# Design review of a minibinder for a Spirosoma DUF4440 protein

The binder covers a largely hydrophobic surface of a DUF4440 domain-containing protein from Spirosoma. Helices and strands supply a nonpolar patch, bordered by loops bearing exposed aromatic side chains and by a pair of arginines. Every structure and binding effect described here comes from computation, and none from measurement.

Target sequence: MKTDVILDQDEVAIQQIFSQLATAWNTGDAVAFGQCLTKDCDYVTFTGQHIKGRQENQQIHHDLFNSWALKGSILHAGSEPPTIAFLSDAIALIHSTGTIQLRFQKKPPIDRLSIQTTVLIKTGDGWKVRAFHNCRVQKPGLFQRLLMAFKSK

Starting binder, the initial lead: MALEDELDRFLDKFADAFPDDFDEESRQELEDFFEEAIEDAEQDPDNFEKLVKLIGKFLFALAFVGLLDGEEASGLSDFFLDLIRERRRRRR

Co-folded model of the target and the binder:
């Protein structure tokens, strides 16, 4: 019984990219965050803002990491590991979840979970994020659904 | 009415977006964060733009990371701007 060493190495490398992104967030290191991206990375925020390229992404994340709202914030991975689908030897499609705990919050806000679709490509410098799309996982409560039914009148 | 009252109403509406995650200690820290900008705006109306900008940057950062959705962020921004517009009419 033999393990496919090439496939295992690529999975480990991809997991390390996500670990490096989390560490960059948790230490407020926008340069390290940007180094995980390709130079032409397409990054779509939760609100639909399209940030084009490593340089703009790095500047925006620098500003966020130094903002009062997000400085000292902690990125928490969701309870399930990311799913990795290799579309080719050099292209991977990943789905992952997480949430951000603000400095002044007592616990991670698990009711504010986000889900990401990420495309990584294998470059001469290793795996890098080529595209990233963030979305909030939102499930209205039963009571809220009932209220919306009444308020439609 | 004092700008502090407007901040309290804003924070009440903000807390509705985080019902299980935003306790009294966290609310106090956020009040302290805005306190200097509130005091400056009360002393000099030219500082109202600084206060509005601070609120906007706060909401933008939360929306960027998905802690607020676009509707929540827009609603909180509009609510705060309406409170400020009402106060400015009274102080002219």
């Amino acid at each position: 019984m033999k393990t496919d060493v090439i496939l295992d190495q690529d999975e480990v490398a991809i997991q390390q990219i996500f670990s490096q992104l989390a560490t960059a967030w948790n230490t407020g290191d926008a340069v390290a965050f940007g180094q995980c991206l390709t130079k032409d990375c397409d990054y779509v925020t939760f609100t639909g803002q399209h940030i084009k390229g490593r340089q703009e992404n790095q500047q925006i994340h620098h500003d966020l990491f130094n903002s009062w709202a997000l400085k000292g914030s902690i990125l928490h991975a969701g309870s399930e590991p990311p799913t990795i689908a290799f579309l080719s030897d050099a292209i991977a499609l990943i789905h992952s979840t997480g949430t951000i705990q603000l400095r002044f919050q007592k616990k991670p806000p698990i009711d504010r979970l986000s889900i990401q679709t990420t495309v990584l490509i294998k470059t001469g410098d290793g795996w890098k994020v080529r595209a990233f799309h963030n979305c909030r996982v939102q499930k209205p409560g039963l009571f809220q659904r009932l209220l919306m039914a009444f308020k439609s009148k | 009415m004092a700008l502090e009252d407007e901040l309290d109403r804003f924070l009440d509406k903000f807390a509705d977006a985080f019902p299980d995650d935003f306790d009294e200690e966290s609310r106090q820290e956020l009040e302290d964060f805005f306190e200097e900008a509130i005091e400056d705006a009360e002393q000099d109306p030219d500082n109202f733009e600084k206060l509005v900008k601070l609120i906007g940057k706060f909401l933008f950062a939360l929306a960027f990371v998905g802690l607020l959705d676009g509707e929540e962020a827009s609603g909180l921004s509009d609510f705060f701007l309406d409170l400020i517009r009402e106060r400015r009419r009274r102080r002219r």

## Tyrosine in place of Phe22, asparagine in place of Phe64

The binder's Phe22 rests against target Phe104, while its Phe64 sits among target Tyr43, Thr45, Ile51, Ile60, His61 and Leu64. With both mutations, the model rates binding less likely.

Tyr22 finds no steady partner. Asn64 hydrogen-bonds to target Thr45 and Thr47 but gives up most of the ring's packing, probably a poor trade in so nonpolar a pocket, though either mutation could contribute.

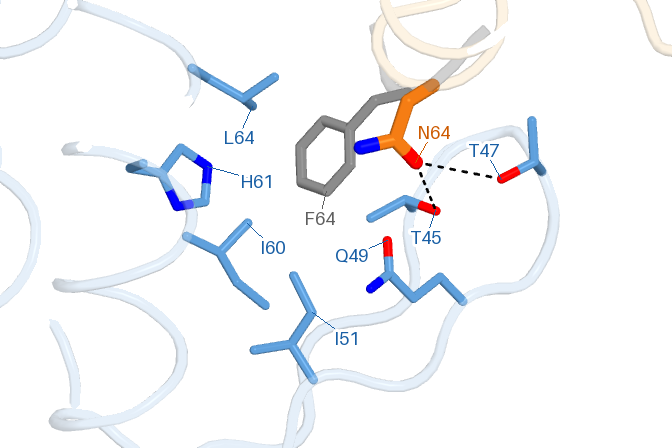
Asparagine in place of Phe64 near target Thr45, Thr47 and Ile60, with the old side chain gray, the new one orange and target residues blue. These views use one predicted model apiece and draw its polar contacts as dashes; the text counts only contacts that most of the models share.

## Serine in place of Phe64, phenylalanine in place of Asp69

Phe64 fills that pocket from the binder's third helix, and Asp69 forms a salt bridge with target Arg136 and a hydrogen bond with Gln138. This candidate is less likely to bind than the current lead, by the model.

Ser64 reaches only target Leu64, and Phe69 lies against Gln138. New contacts from the binder's Phe14 and Phe18 apparently cannot offset an emptier pocket and a lost charge pair.

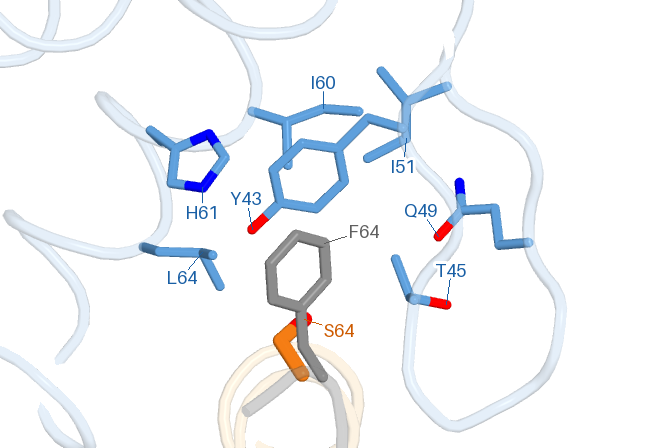
Serine in place of Phe64, with target Tyr43, Ile51, Ile60 and Leu64.

## Histidine in place of Phe18

Phe18, in the loop after the binder's first helix, leans on target Arg112. The modelled likelihood of binding falls sharply.

No reliable bound arrangement emerges. This lone mutation shows that Phe18 matters, perhaps because its nonpolar ring suits the arginine better or supports the binder's own fold.

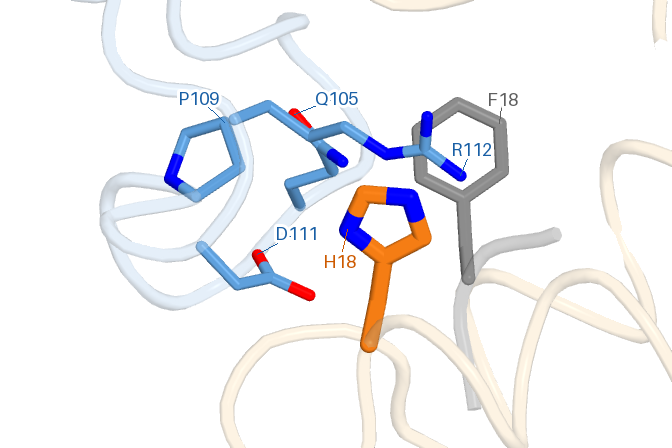
Histidine in place of Phe18, near target Pro109 and Arg112.

## Histidines in place of Phe58 and Val65

On the binder's third helix, Phe58 contacts target Trp68 and Ala69, and Val65 nestles against Trp25, Leu70 and Ile100. The model finds this pair far less likely to bind.

It cannot place the binder with confidence. Polar rings plausibly fit badly at these oily sites, but their effects cannot be separated.

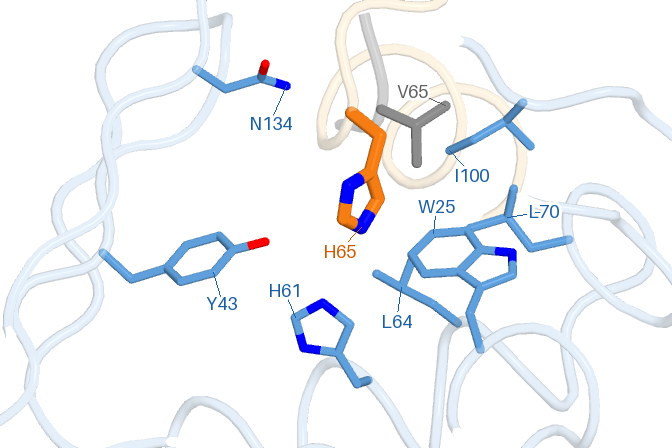
Histidine in place of Val65, among target Trp25, Leu70 and Ile100.

## Tyrosine in place of Phe22, glutamine in place of Leu62

The binder's Phe22 and Leu62 cover target Phe104 and Leu102, respectively. Binding becomes much less likely, by the model.

The docking is again uncertain. An earlier candidate stays docked with Tyr22, so suspicion falls on burying the polar Gln62, although that mutation is never tested alone.

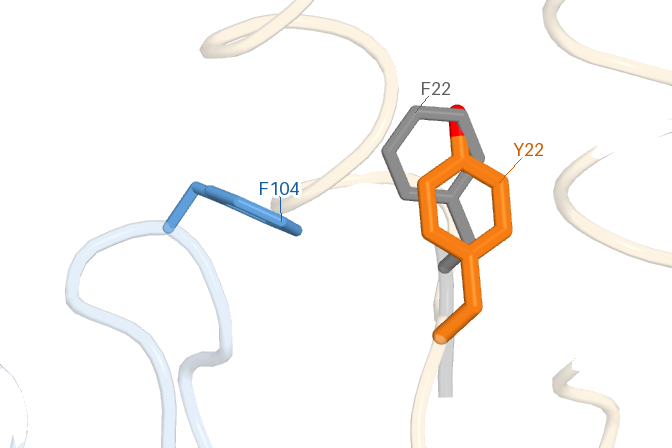
Tyrosine in place of Phe22, beside target Phe104.

## Glutamate in place of Leu30, asparagine in place of Ala63

Leu30, on the binder's second helix, meets target Trp68, while Ala63 only grazes Phe46 and Thr47. The result is less likely to bind, according to the model.

Glu30 lies against target Phe104 instead, the binder's Glu29 also leaves Trp68, and Asn63 remains peripheral. Uncovering the tryptophan and putting charge beside an aromatic ring may explain the decline.

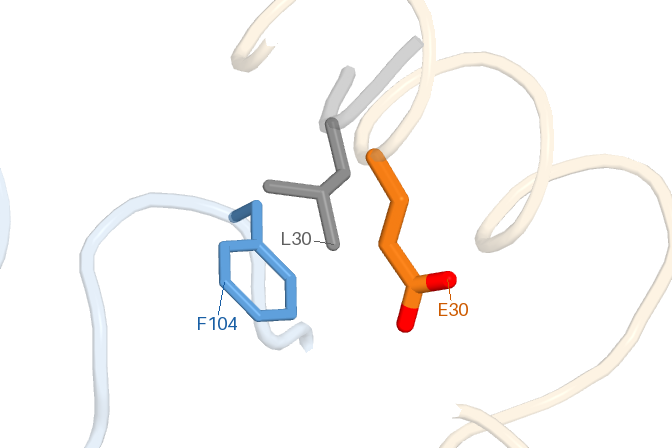
Glutamate in place of Leu30 near target Phe104, with the old binder overlaid on the new pose.

## Alanine in place of Gly66

Gly66, just past the binder's third helix, hardly reaches target Phe46, Arg112 and Arg136. The model sees about the same chance of binding, and the current lead stays.

Ala66 contacts Phe46 and Arg136 and makes a backbone hydrogen bond to the latter, but the binder's Asp69 loses its salt bridge there. Gain and loss may cancel.

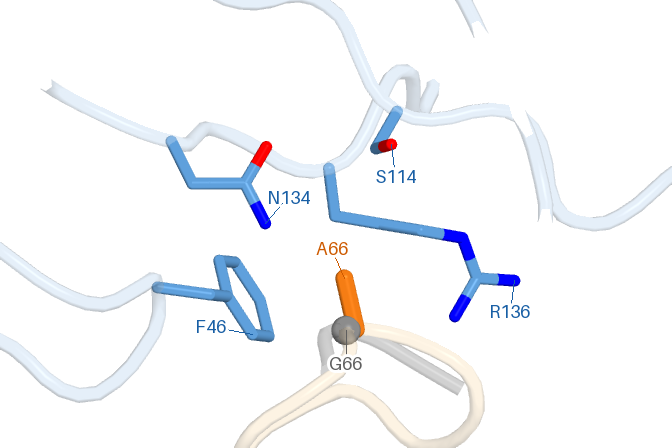
Alanine in place of Gly66, near target Phe46 and Arg136.

## Threonine in place of Asp21

The binder's loop residue Asp21 touches target Pro109 and sits near the like-charged Asp111. By the model, this candidate is more likely to bind, and it becomes the current lead.

Thr21 hydrogen-bonds to target Gln105 and fits against Gln105, Lys107 and Pro109. Relief of repulsion and a closer fit probably both help. Elsewhere, the binder's Phe58 gains target Phe104, while its Glu29 loses a salt bridge to Arg103 and its Leu67 stops packing against Arg112.

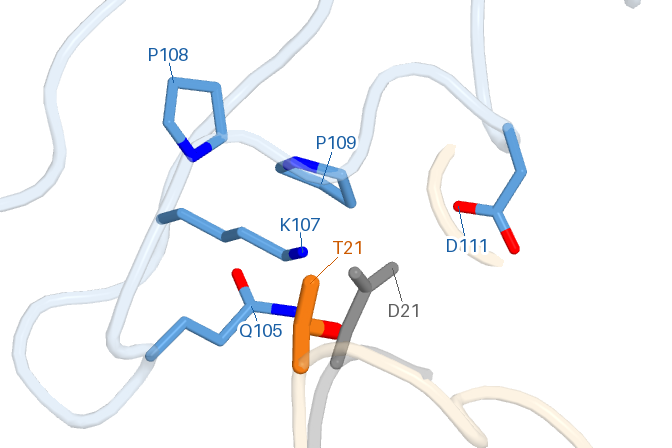
Threonine in place of Asp21, with target Gln105, Lys107, Pro109 and Asp111.

## Glutamate in place of Ala17, isoleucine in place of Phe33

The binder's Ala17 makes a backbone hydrogen bond to target Arg112, and its Phe33 lies on Trp68. Together, the mutations lower the modelled likelihood of binding.

Both contacts survive, and Glu17 even adds a salt bridge to Arg112, so the contacts do not explain the result. Isoleucine may cover the tryptophan less well than a ring.

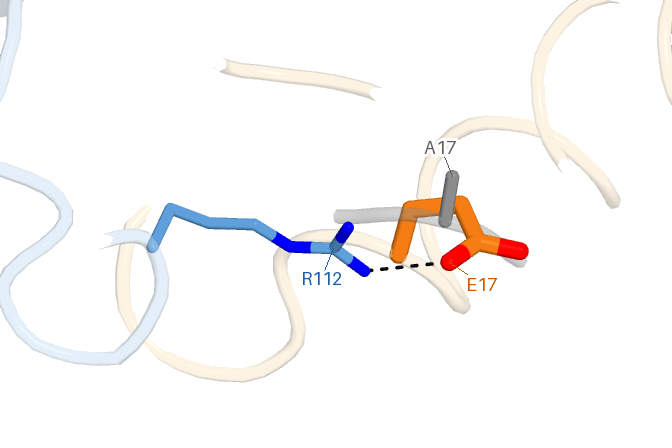
Glutamate in place of Ala17, beside target Arg112.

## Asparagine in place of Ala17, methionine in place of Ala61

Ala17 holds target Arg112 through the binder's backbone, and Ala61 touches target Leu70. This candidate is about as likely to bind, by the model, and is not adopted.

Asn17 adds packing and another hydrogen bond to Arg112. Met61 reaches target Ala69 instead of Leu70, and the binder's Phe64 loses His61, so the changes possibly offset each other.

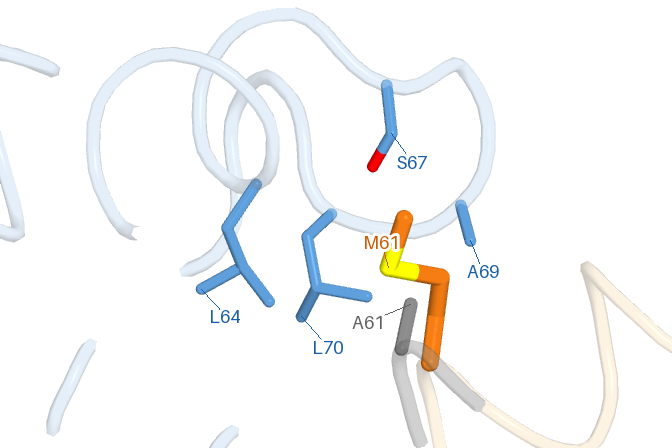
Methionine in place of Ala61, near target Ala69 and Leu70.

## Isoleucine in place of Ser26, aspartate in place of Val65

The binder's Ser26 hydrogen-bonds to the backbone of target Phe104, while its Val65 occupies the site lined by Trp25, Leu70 and Ile100. Here the model judges binding far less likely.

No dependable complex forms. Isoleucine cannot make serine's side-chain bond, and aspartate would bury a charge, so either could be responsible.

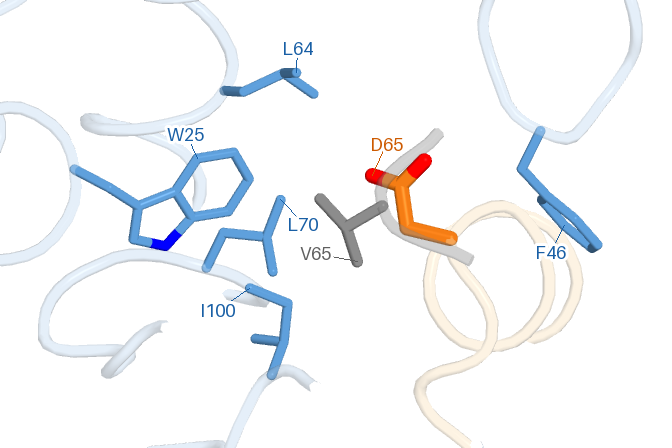
Aspartate in place of Val65, among target Trp25, Leu70 and Ile100.

## Isoleucine in place of Leu30, tyrosine in place of Phe33

In the current lead, Leu30 touches target Trp68 and Phe104, and Phe33 touches Trp68. The modelled chance of binding is essentially unchanged, so neither mutation is kept.

The similar replacements preserve those contacts, which probably accounts for the tolerance, although the binder's Phe22 and Phe58 slip off Phe104.

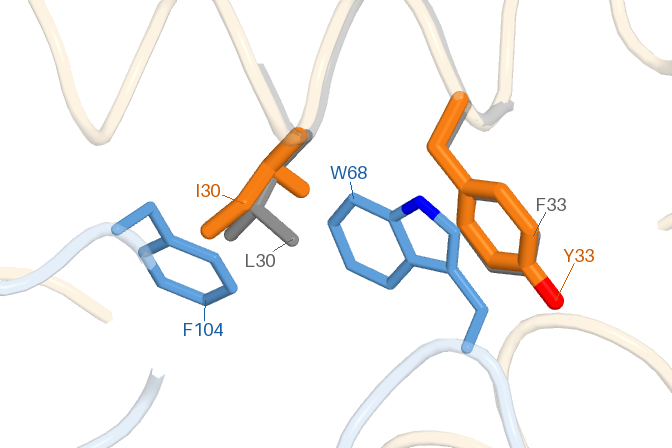
Isoleucine in place of Leu30 and tyrosine in place of Phe33, with target Trp68 and Phe104.

## Asparagine in place of Phe33, phenylalanine in place of Leu67

Phe33 covers target Trp68, while the binder's Leu67 contacts Ile100 and Leu102 and makes a backbone hydrogen bond to Arg112. The model considers this candidate less likely to bind.

Asn33 still touches Trp68 and hydrogen-bonds to target Arg103. Phe67 keeps Leu102, moves toward Gln105 and Pro109, and switches its backbone bond to Arg136. The binder's Thr21 loses Gln105 and Lys107, suggesting crowding by the larger ring, though losing the ring at 33 may also cost.

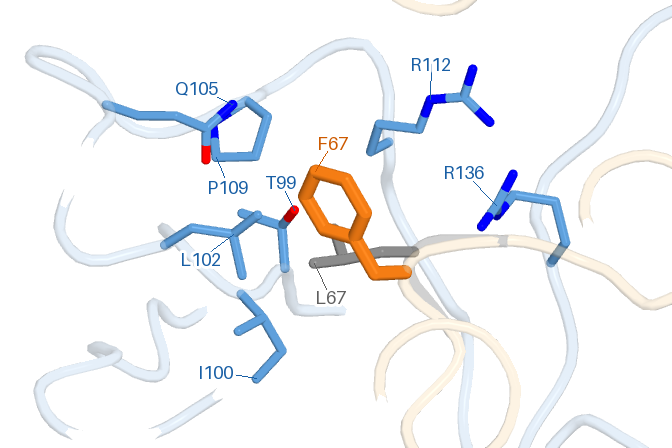
Phenylalanine in place of Leu67, near target Leu102, Gln105, Pro109 and Arg136.

## Isoleucine in place of Glu29, tyrosine in place of Phe33

Glu29 lies against target Trp68 and Phe104, with the binder's Phe33 alongside on Trp68. Binding is more likely with these mutations, by the model, and both pass into the current lead.

The partners stay the same, but isoleucine presumably suits two aromatic rings better than a glutamate that has lost its salt bridge. Tyr33 appears earlier in a neutral pair, which points toward Ile29 without isolating it.

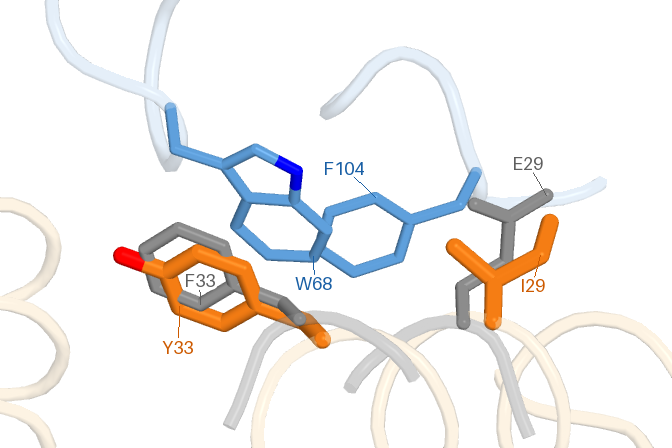
Isoleucine in place of Glu29 and tyrosine in place of Phe33, with target Trp68 and Phe104.

## Leucine in place of Ala17, tyrosine in place of Phe60

The binder's Ala17 bonds through its backbone to target Arg112, and its Phe60 just brushes Gln49. The model rates this candidate more likely to bind, and it takes over as the current lead.

Leu17 keeps the backbone bond. Tyr60 hydrogen-bonds to target Gln49 and settles against Leu64, a plausible source of the gain, though Leu17 may share the credit.

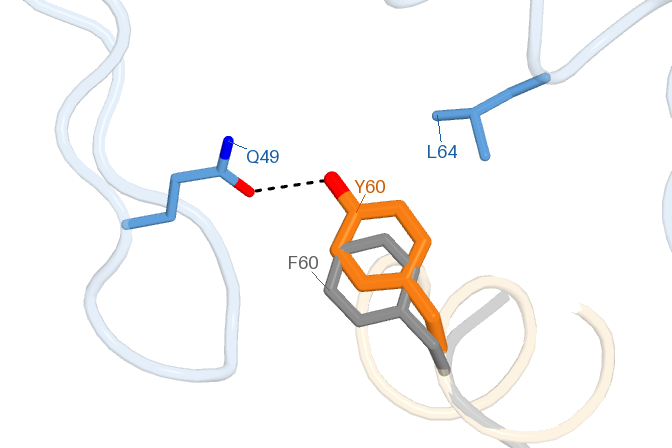
Tyrosine in place of Phe60, with target Gln49 and Leu64.

## What this target asks of a binder

The best design carries Leu17, Thr21, Ile29, Tyr33 and Tyr60. Its interface is confidently predicted, and it is far more likely to bind than the starting design, by the model.

Final sequence: MALEDELDRFLDKFADLFPDTFDEESRQILEDYFEEAIEDAEQDPDNFEKLVKLIGKFLYALAFVGLLDGEEASGLSDFFLDLIRERRRRRR

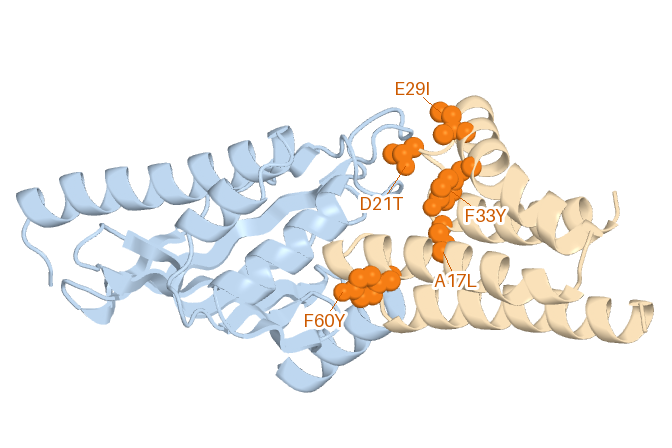
The final complex, with the target pale blue, the binder pale orange and side chains that differ from the start as orange spheres.

The predictions favor a nonpolar core on the binder's third helix: Phe64 in the pocket by target Ile51 and Ile60, Val65 against Trp25 and Leu70, and Leu62 on Leu102. Target Trp68 and Phe104 appear to want hydrophobic cover, with aliphatic side chains at binder positions 29 and 30 and aromatic ones at 22, 33 and 58. Much of this evidence comes from paired mutations, whereas Phe18 and the small, neutral Thr21 each have support from a single change.

Around that core, the favored design gives polar groups specific partners: Ser26 with the backbone of target Phe104, Tyr60 with Gln49, and Asp69 and Glu72 with the arginines. The predictions argue against polar or charged side chains in the core, histidine at binder position 18, an acid at 21 and, more tentatively, extra bulk at 67. An added hydrogen bond or salt bridge is not enough by itself, especially where it costs hydrophobic packing.